Side-chain replacements in a nanobody designed against a Vulcanisaeta distributa protein

The target is a transketolase C-terminal domain-containing protein from Vulcanisaeta distributa.

Target sequence: MIRKIRDNVDKISRIEVRYAEDDPEAFIASYGCTARSALAAVKMLRRDGYKVGFLRLVTLWPFPENAIKNAMRGANTVIVPEMNAGYMANEFRMLGLNVVPIPKLGGEMPTPEEIYSVARGGVTS

Starting nanobody, numbered sequentially along the chain: QVQLVESGGGLVQPGGSLRLSCAASGIISSRNIMGWYRQAPGKQRELVARSDTGGNTDYADSVKGRFTISRDNDKSTVYLQMNSLKPEDTAVYYCNIVEFGDDRKIIIESWGQGTQVTVSS

Predicted complex (target, then binder):
């Protein structure tokens, strides 16, 4: 998939980063309505001793590839809960990251417990 | 918000030189990374060169020794001196800035509109 920068519109992207100061081995990435569940899962993981960071993509387009790379600082694993067939996961794969997807079709949001369970299996703390 | 304005692109013969400029307008975070990316038709966008406010630089292997990035922090401007140009350097060149907020919780990435560089006889 070849990425394009659109002429004169939507050339700015924002991400929110939390729990990243200690250089975590993995990040949970979220967009839109899944962000609350993802943040809750990170807090549960941190309480249990797992070193996991939190990424919230405020905008998806243009995909904030450089901001993400700078936020992750060499961590190469991203857990991606989303309410679709894996659109955000595919963008992370194109960056060369190790993606652990949690796709949820049919309008159901991933729960914090689901995200926690998958993310725990994906990290090596 | 930051706006990025590129200039200096054009048509040049193989072996020639061009100098690209990218001026950032507006209030810019004191900690940022500015750089140049390029995209040729049918190819993915790739890093060419980047520079942070502390003077650290990084280059793609394909341009090392031929391209030099520099910046004027007082003018919030980054430059790309491109020497010994080859047809393979033909692409749209985009300026990019990544800004880090005071608490490092918010990171903002901005792109320029792009400037065409064509290396052709």
């Amino acid at each position: 998939m070849i990425r394009k920068i659109r002429d004169n519109v939507d050339k700015i992207s924002r991400i929110e980063v939390r729990y990243a100061e200690d250089d975590p081995e993995a990040f949970i990435a979220s967009y839109g309505c899944t962000a609350r569940s993802a943040l809750a899962a990170v807090k549960m993981l941190r309480r249990d001793g797992y070193k996991v960071g939190f990424l919230r993509l405020v905008t998806l387009w243009p995909f904030p590839e450089n901001a993400i790379k700078n936020a992750m600082r060499g961590a190469n694993t991203v857990i991606v809960p989303e309410m679709n067939a894996g659109y955000m996961a595919n963008e992370f794969r194109m960056l060369g990251l190790n993606v652990v997807p949690i796709p949820k079709l049919g309008g159901e949001m991933p729960t914090p417990e689901e995200i926690y369970s998958v993310a725990r299996g994906g990290v090596t703390s | 918000q930051v706006q990025l304005v590129e200039s200096g692109g054009g048509l040049v013969q193989p072996g020639g030189s061009l100098r690209l400029s990218c001026a950032a307008s507006g209030i810019i975070s004191s900690r940022n990374i500015m750089g140049w990316y390029r995209q040729a038709p049918g190819k993915q966008r790739e890093l060419v060169a980047r520079s942070d406010t502390g003077g650290n630089t990084d280059y793609a292997d394909s341009v090392k020794g031929r391209f030099t990035i520099s910046r004027d922090n007082d003018k919030s401007t980054v430059y790309l001196q491109m020497n010994s140009l080859k047809p393979e350097d033909t692409a749209v060149y985009y300026c990019n800035i990544v800004e880090f907020g005071d608490d490092r919780k918010i990171i903002i990435e901005s792109w320029g509109q792009g400037t065409q560089v064509t290396v052709s006889s």

All structures and effects on binding are computed predictions, not measurements.

The first mutant carries p.Glu109Asp in the nanobody's third complementarity-determining region (CDR3). Glu109 pairs its backbone with target Ser13, rests against Pro64 and Asn66, and hydrogen-bonds to the Asn66 side chain and the backbone of Asn66 and Ala67. Predicted affinity falls sharply, and the starting design remains the parent, the sequence on which mutants are built. No reliable binding pose is found. Aspartate keeps the charge but is one methylene shorter, so it probably cannot reach the target helix at Asn66 while the backbone stays paired with Ser13.

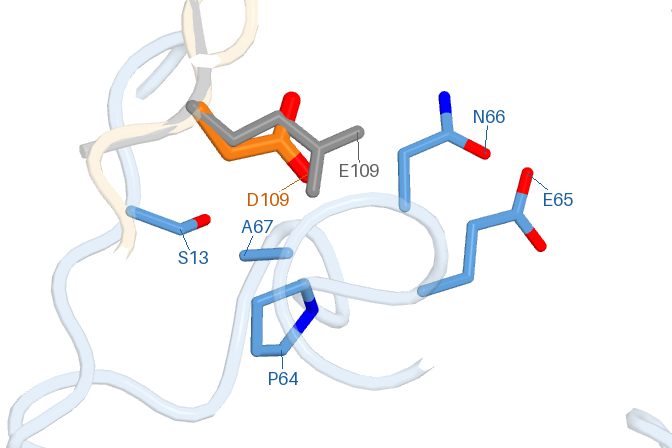
The p.Glu109Asp site, with the old side chain in gray, the new one in orange, and target Ser13 and Pro64 to Ala67 in blue. In every panel, a dashed line is a polar contact in that particular model; the description keeps to bonds found in a majority of the models.

The next mutant combines p.Asn96Ser, p.Ile106Lys and p.Ile108Asn in CDR3. Asn96 hydrogen-bonds to target Asn66, Ile106 lies against target Glu16, and Ile108 grazes target Ile12, Ser13 and Arg14. By the model, this mutant is far less likely to bind, and it is discarded. It cannot be placed with confidence. Losing two strand-favoring isoleucines may loosen CDR3, although no single replacement can be blamed.

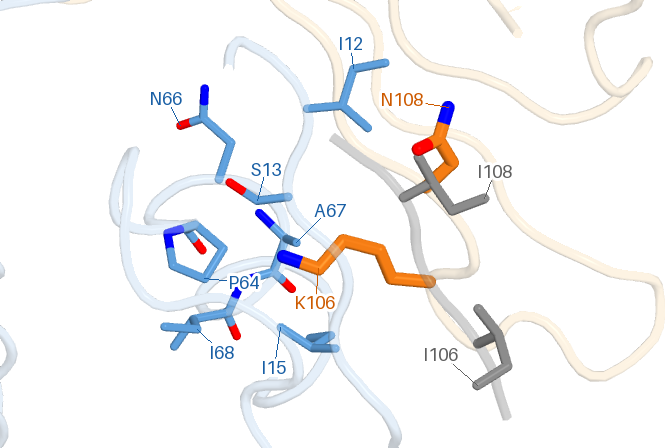
Replacements p.Ile106Lys and p.Ile108Asn, shown with target Ile12, Ser13, Ile15 and Asn66.

Replacements p.Lys105Leu, p.Ile108Gln and p.Ser110Trp are made together. Lys105 shares a backbone hydrogen bond with target Val17, while Ile108 and Ser110 make only glancing contact with the target segment from Lys11 to Arg14. Predicted affinity decreases greatly, so the parent stays. No dependable complex emerges; the bulk of tryptophan is one possible cause, but it is not tested separately.

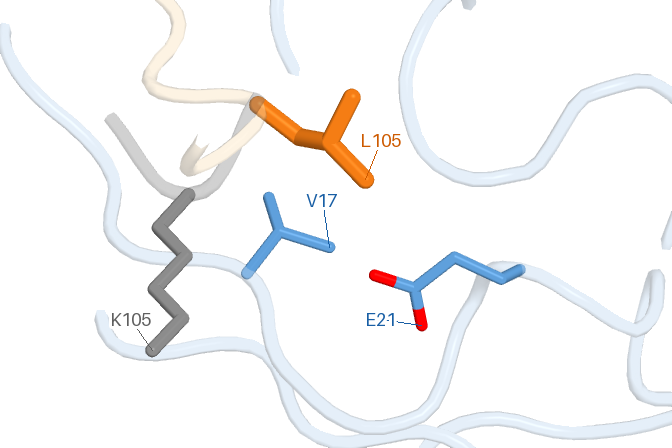
Replacement p.Lys105Leu, shown with target Val17 and Glu21.

Replacement p.Glu109Gln puts an amide in place of the carboxylate that meets target Pro64, Asn66 and Ala67. Predicted affinity rises, and this mutant becomes the parent. Gln109 retains the Ser13 pairing, the packing and the bonds to the helix backbone, but not the bond to the Asn66 side chain. Elsewhere, nanobody Gln113 gains a hydrogen bond to target Lys11, and Ile107 eases away from target Val17 and Ala71. Glutamine plausibly offers the reach of glutamate without the cost of burying a negative charge near target Glu65.

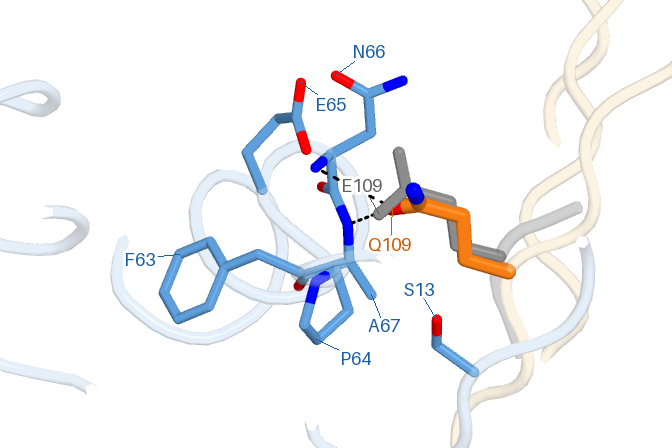
Replacement p.Glu109Gln, shown with target Ser13 and Phe63 to Ala67.

The following mutant pairs p.Val98Leu with p.Lys105Tyr. In the parent, Val98 touches target Asn66 and Ala67, and Lys105, paired with target Val17, sits near the similarly charged target Arg18. The combination is expected to help, and both replacements are carried forward. Leu98 extends its contact along the target helix to Asn70, and Tyr105 lies against Arg18, although Gln109 loses its packing on Asn66 and Gln113 its bond to Lys11. Fuller packing, relief of charge repulsion or both could account for the gain.

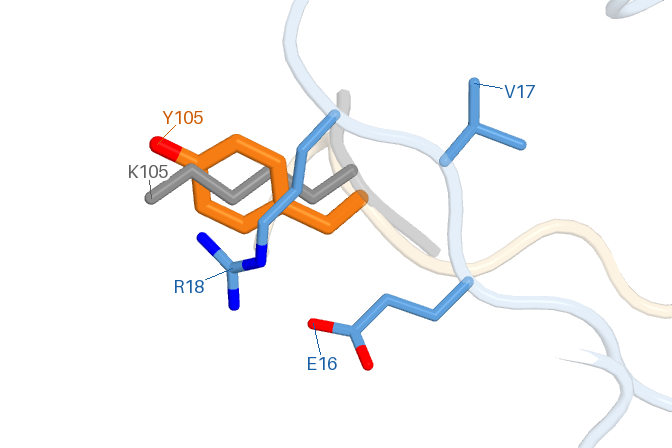
The p.Lys105Tyr site beside target Glu16, Val17 and Arg18.

Replacement p.Ile107Trp alters a residue that pairs its backbone with target Ile15 and nestles among target Ile15, Val17 and Ala67. Predicted affinity falls, and isoleucine is retained. Tryptophan keeps the strand contacts but trades Ala67 for Asn70 and Ala71, while nanobody Leu98 loses contact with Asn66. The large ring probably fits less well between the target's strand and helix and disturbs its neighbor.

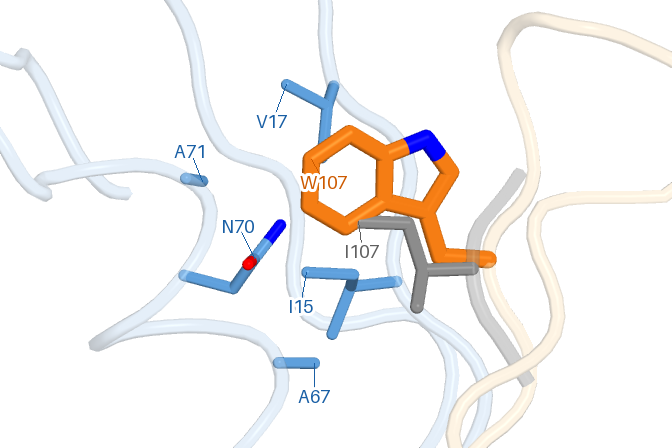
The p.Ile107Trp site with target Ile15, Val17, Ala67, Asn70 and Ala71.

Next, p.Ile33Thr in CDR1 accompanies p.Tyr105Arg. Ile33 only brushes target Asn70, whereas Tyr105 pairs with target Val17 and leans on Arg18. The model rates this mutant much less likely to bind, leaving the parent unchanged. No convincing pose is obtained. Repulsion between the new arginine and Arg18 is conceivable, but there are no modelled contacts to establish a cause.

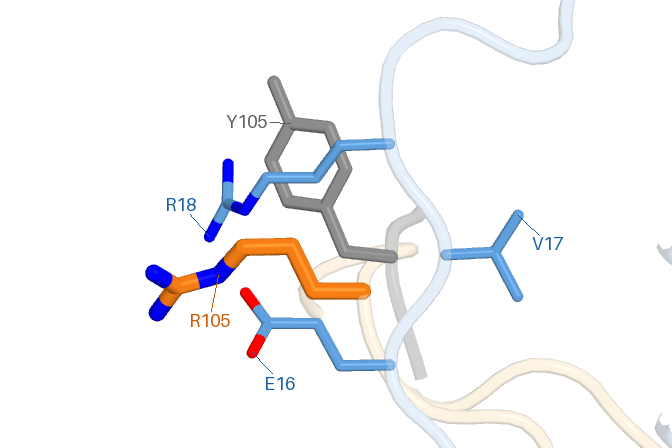
Replacement p.Tyr105Arg, shown with target Glu16, Val17 and Arg18.

In p.Ile108Thr, a side chain resting against target Arg14 becomes smaller and more polar. Predicted affinity is essentially unchanged, and the replacement is not adopted. Thr108 forms a hydrogen bond with Arg14 in place of the packing. The two interactions appear to be of similar worth, and threonine preserves the beta-branching that suits an extended backbone.

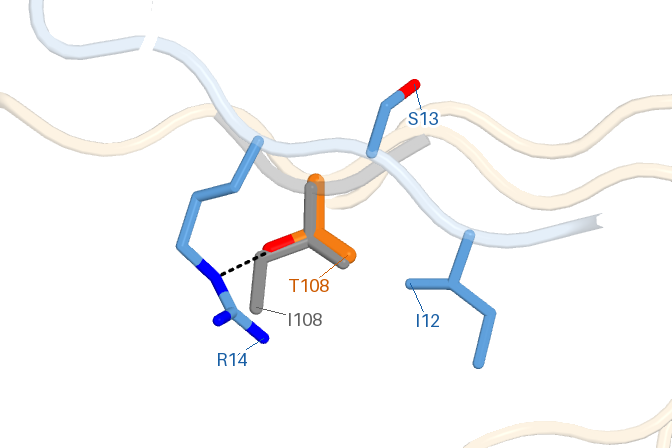
The p.Ile108Thr site beside target Ile12, Ser13 and Arg14.

Another mutant brings together p.Ile33Thr, p.Asn56Ser and p.Tyr105Arg. Ile33 skims target Asn70, Asn56 in CDR2 has no lasting target contact, and Tyr105 engages target Val17 and Arg18. Predicted affinity stays about level, and the parent is kept. Thr33 and Ser56 make no stable contact, and Arg105 holds the Val17 bond despite its proximity to Arg18. Nanobody Ile106 gains contact with target Arg14, and Ile107 with target Ala71. The contacts do not explain why adding p.Asn56Ser offsets the large loss seen with the other two replacements, so that loss is weak evidence against arginine.

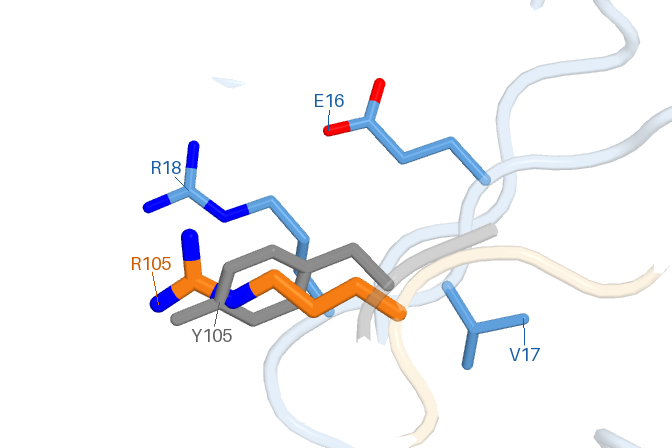
The p.Tyr105Arg site beside target Glu16, Val17 and Arg18.

Replacements p.Arg104Gly and p.Gln109Phe are then combined. Arg104 has marginal contact with target Glu21, while Gln109 pairs with target Ser13, touches Pro64 and bonds to the backbone of Asn66 and Ala67. The pair is expected to hurt severely and is dropped. The model settles on no trustworthy pose. Phenylalanine cannot make the amide's hydrogen bonds, and glycine may make the loop too flexible; either could contribute.

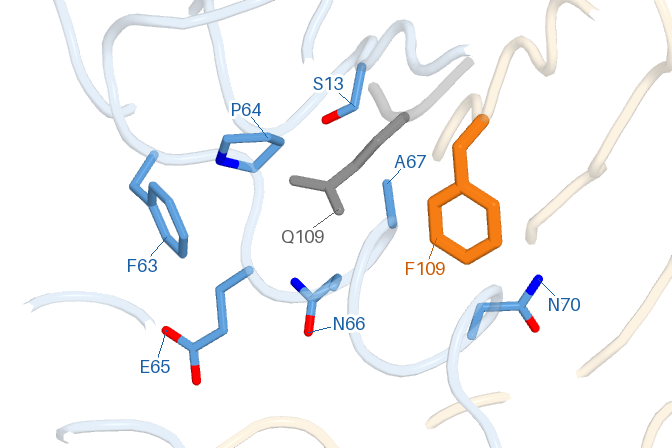
Replacement p.Gln109Phe, shown with target Ser13, Pro64, Asn66 and Ala67.

The next mutant carries p.Tyr105Arg and p.Gln109Glu, changing the ring that lies on target Arg18 and the amide bonded to target Asn66 and Ala67. A large decrease in predicted affinity follows, and the parent stands. Arg105 nevertheless forms a salt bridge with target Glu16, and Glu109 adds hydrogen bonds to the target's Glu65 backbone and Asn66 side chain. These bonds may fail to repay the cost of stripping water from charged groups and placing them near like charges, Arg18 and Glu65.

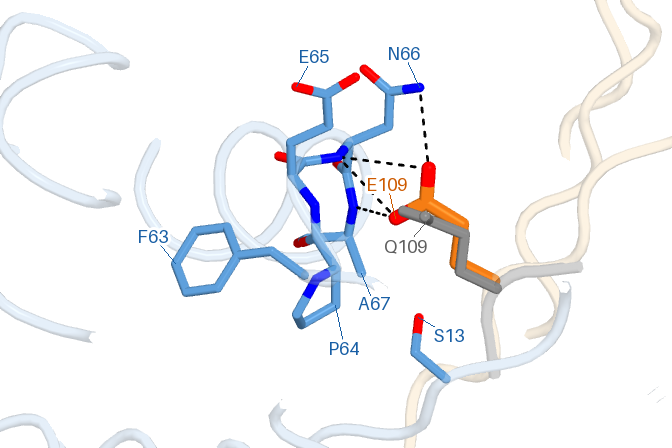
The p.Gln109Glu site with target Ser13 and Phe63 to Ala67.

Replacements p.Gly101Asp, p.Tyr105Arg and p.Ile108Thr are introduced together in CDR3. Gly101 has no persistent target contact, Tyr105 meets target Val17 and Arg18, and Ile108 meets target Arg14. Predicted affinity increases, and all three pass into the new parent. Asp101 makes no steady contact, Arg105 keeps the Val17 bond and lies along Arg18 despite their like charges, and both Thr108 and Ile106 touch Arg14. These contacts do not clearly explain the gain. Aspartate may restrain the loop or balance its positive charge, but it is never tested alone.

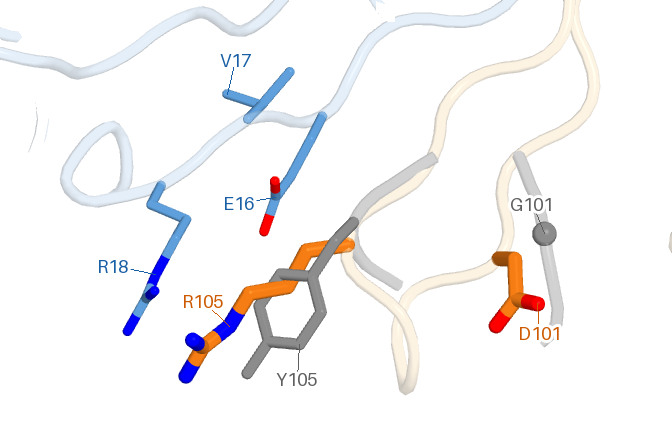
Replacements p.Tyr105Arg and p.Gly101Asp, shown with target Glu16, Val17 and Arg18.

Replacement p.Phe100Leu exchanges the aromatic ring lying against target Asn70 for a branched aliphatic group. Predicted affinity falls steeply, so phenylalanine stays. The mutant has no well-defined pose. Because this is the only change, the ring appears important, perhaps as a flat surface against Asn70 or as a support for the shape of CDR3.

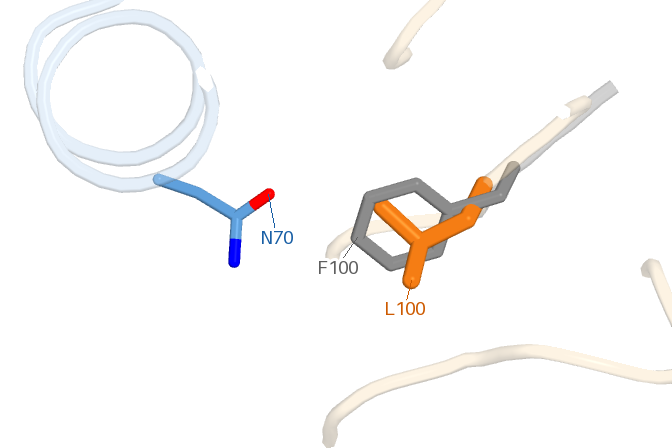
The p.Phe100Leu site beside target Asn70.

The subsequent mutant has p.Arg105Lys and p.Gln109Leu. Arg105 contacts target Val17 and Arg18, and Gln109 links target Ser13 with Pro64, Asn66 and Ala67. Binding becomes far less likely, by the model, and neither replacement is kept. The nanobody shifts, bringing Lys105 to target Gly49 and Lys51 and Leu109 to target Asn98, Val99 and Val100, while its own Asn96 and Leu98 leave Asn66. Since earlier parents accommodate Lys105, loss of the glutamine's hydrogen bonds is the likelier cause.

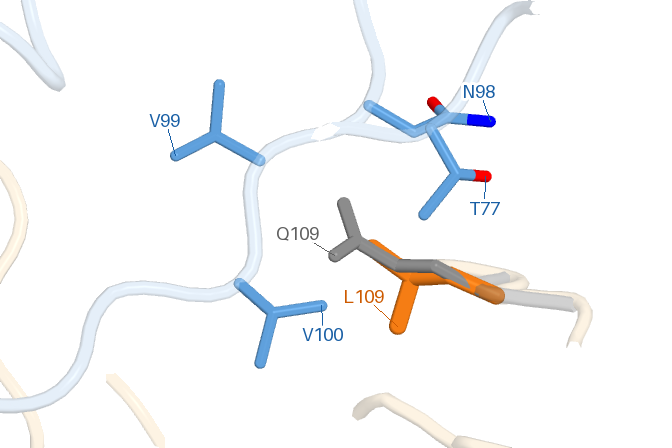
Replacement p.Gln109Leu, shown with target Thr77, Asn98, Val99 and Val100.

Replacements p.Leu98Asp, p.Ile107Val and p.Thr108Arg are tested as a set. Leu98 covers target Asn66, Ala67 and Asn70, Ile107 sits against target Ile15, Val17 and Ala67, and Thr108 touches target Arg14. The set is expected to hurt greatly and is rejected. No credible pose results. Aspartate puts charge into a packed site, valine shortens a hydrophobic contact, and arginine may repel Arg14, but these effects cannot be separated.

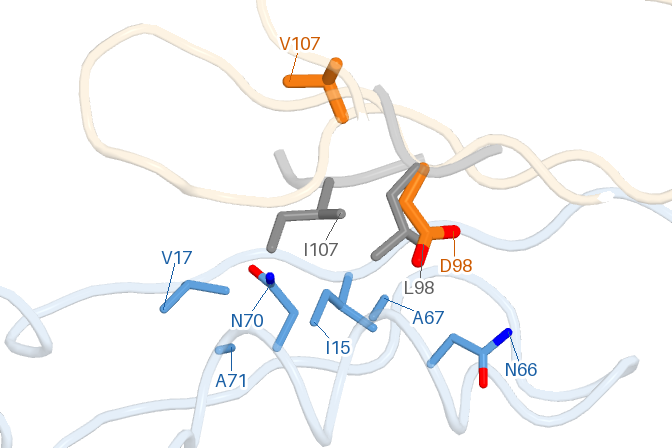
Replacements p.Ile107Val and p.Leu98Asp, shown with target Ile15, Val17, Asn66, Ala67 and Asn70.

With p.Leu98Val and p.Gln109Glu, two starting residues are restored. Both Leu98 and Gln109 contact target Asn66 and Ala67, with the leucine also reaching Asn70 and the glutamine Ser13 and Pro64. Predicted affinity decreases, and the parent is retained. Val98 touches only Asn66, and nanobody Asn96 loses its bond to that residue, although Ile107 gains target Ala71. Glu109 again makes more hydrogen bonds than glutamine. Reduced packing and a buried charge plausibly outweigh those bonds.

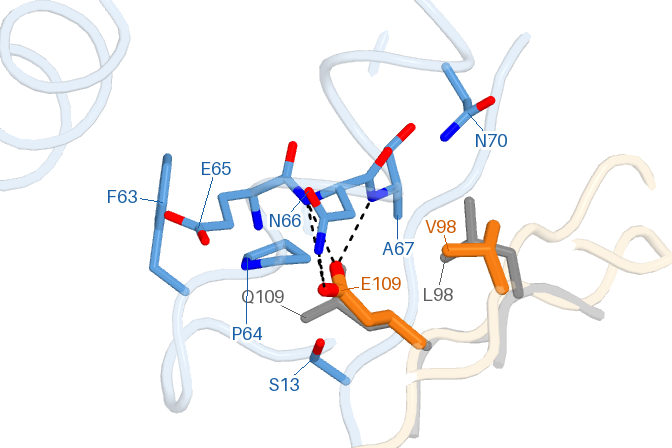
Replacements p.Gln109Glu and p.Leu98Val, shown with target Ser13, Phe63 to Ala67, and Asn70.

Replacements p.Asn96Leu and p.Arg105Trp alter the amide bonded to target Asn66 and the residue beside target Val17 and Arg18. Predicted affinity hardly moves, so the parent is unchanged. Leu96 rests against Asn66 without a hydrogen bond, and Trp105 keeps both target contacts without the like-charge pairing. Both positions seem tolerant, though opposing effects could be cancelling.

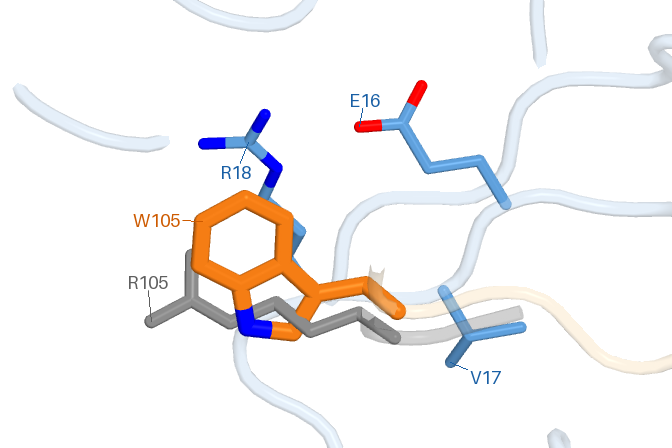
The p.Arg105Trp site beside target Glu16, Val17 and Arg18.

Another mutant joins p.Asn96His to p.Ser110Thr. Asn96 bonds to target Asn66, and Ser110 lightly contacts target Lys11 and Ile12. The pair is expected neither to help nor to hurt appreciably and is not adopted. His96 both bonds to and lies against Asn66, Thr110 meets Ile12, and nanobody Gln3 reaches target Asn8. These added contacts may be too peripheral to matter.

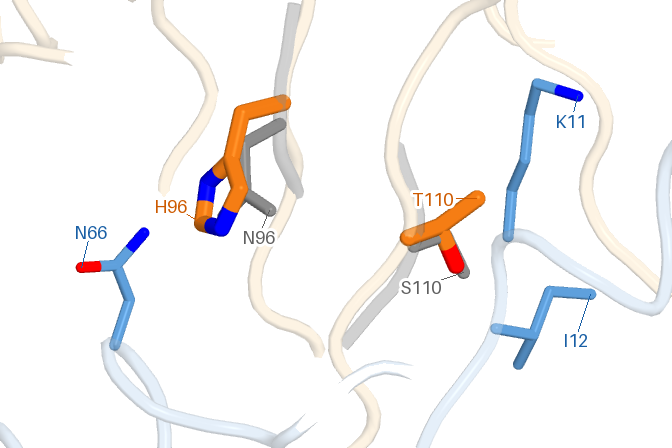
Replacements p.Asn96His and p.Ser110Thr, shown with target Lys11, Ile12 and Asn66.

The best design overall carries p.Val98Leu, p.Gly101Asp, p.Lys105Arg, p.Ile108Thr and p.Glu109Gln. Its predicted affinity is far above that of the starting nanobody, and its interface is modelled with confidence.

Final sequence: QVQLVESGGGLVQPGGSLRLSCAASGIISSRNIMGWYRQAPGKQRELVARSDTGGNTDYADSVKGRFTISRDNDKSTVYLQMNSLKPEDTAVYYCNILEFDDDRRIITQSWGQGTQVTVSS

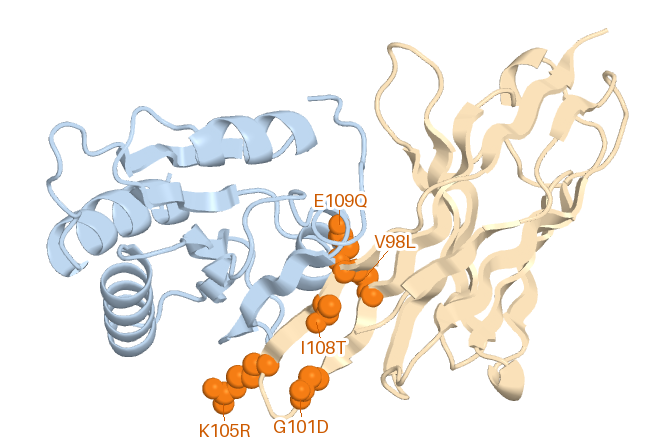
The whole final complex, with the target in pale blue, the nanobody in pale orange and the side chains that differ from the start as orange spheres.

For this target, the predictions favor an extended CDR3 that runs along the target's strand, with backbone hydrogen bonds from nanobody positions 105, 107 and 109 and framework Trp111 to target Val17, Ile15, Ser13 and Lys11, respectively. The most demanding side chains face the adjacent target helix. Position 109 does best with glutamine, which is neutral and long enough to bond to the backbone of Asn66 and Ala67. Position 107 suits a medium-sized hydrophobic residue such as isoleucine, and position 100 favors phenylalanine against Asn70. Leucine at 98 covers more of the helix than valine, although its benefit is seen only in combination. Nanobody Tyr37 and Asn96 add hydrogen bonds to target Asn66.

Nanobody positions 96, 105, 108 and 110 accept some variety, and Asp101, Arg105 and Thr108 are supported as a group. The predictions argue against an acidic residue at 109, tryptophan at 107 and leucine at 100. Less directly, they disfavor hydrophobic residues at 109 and a negative charge at 98. Overall, they favor close packing and a neutral hydrogen-bonding group at the target helix over additional bonds that require burying a charge.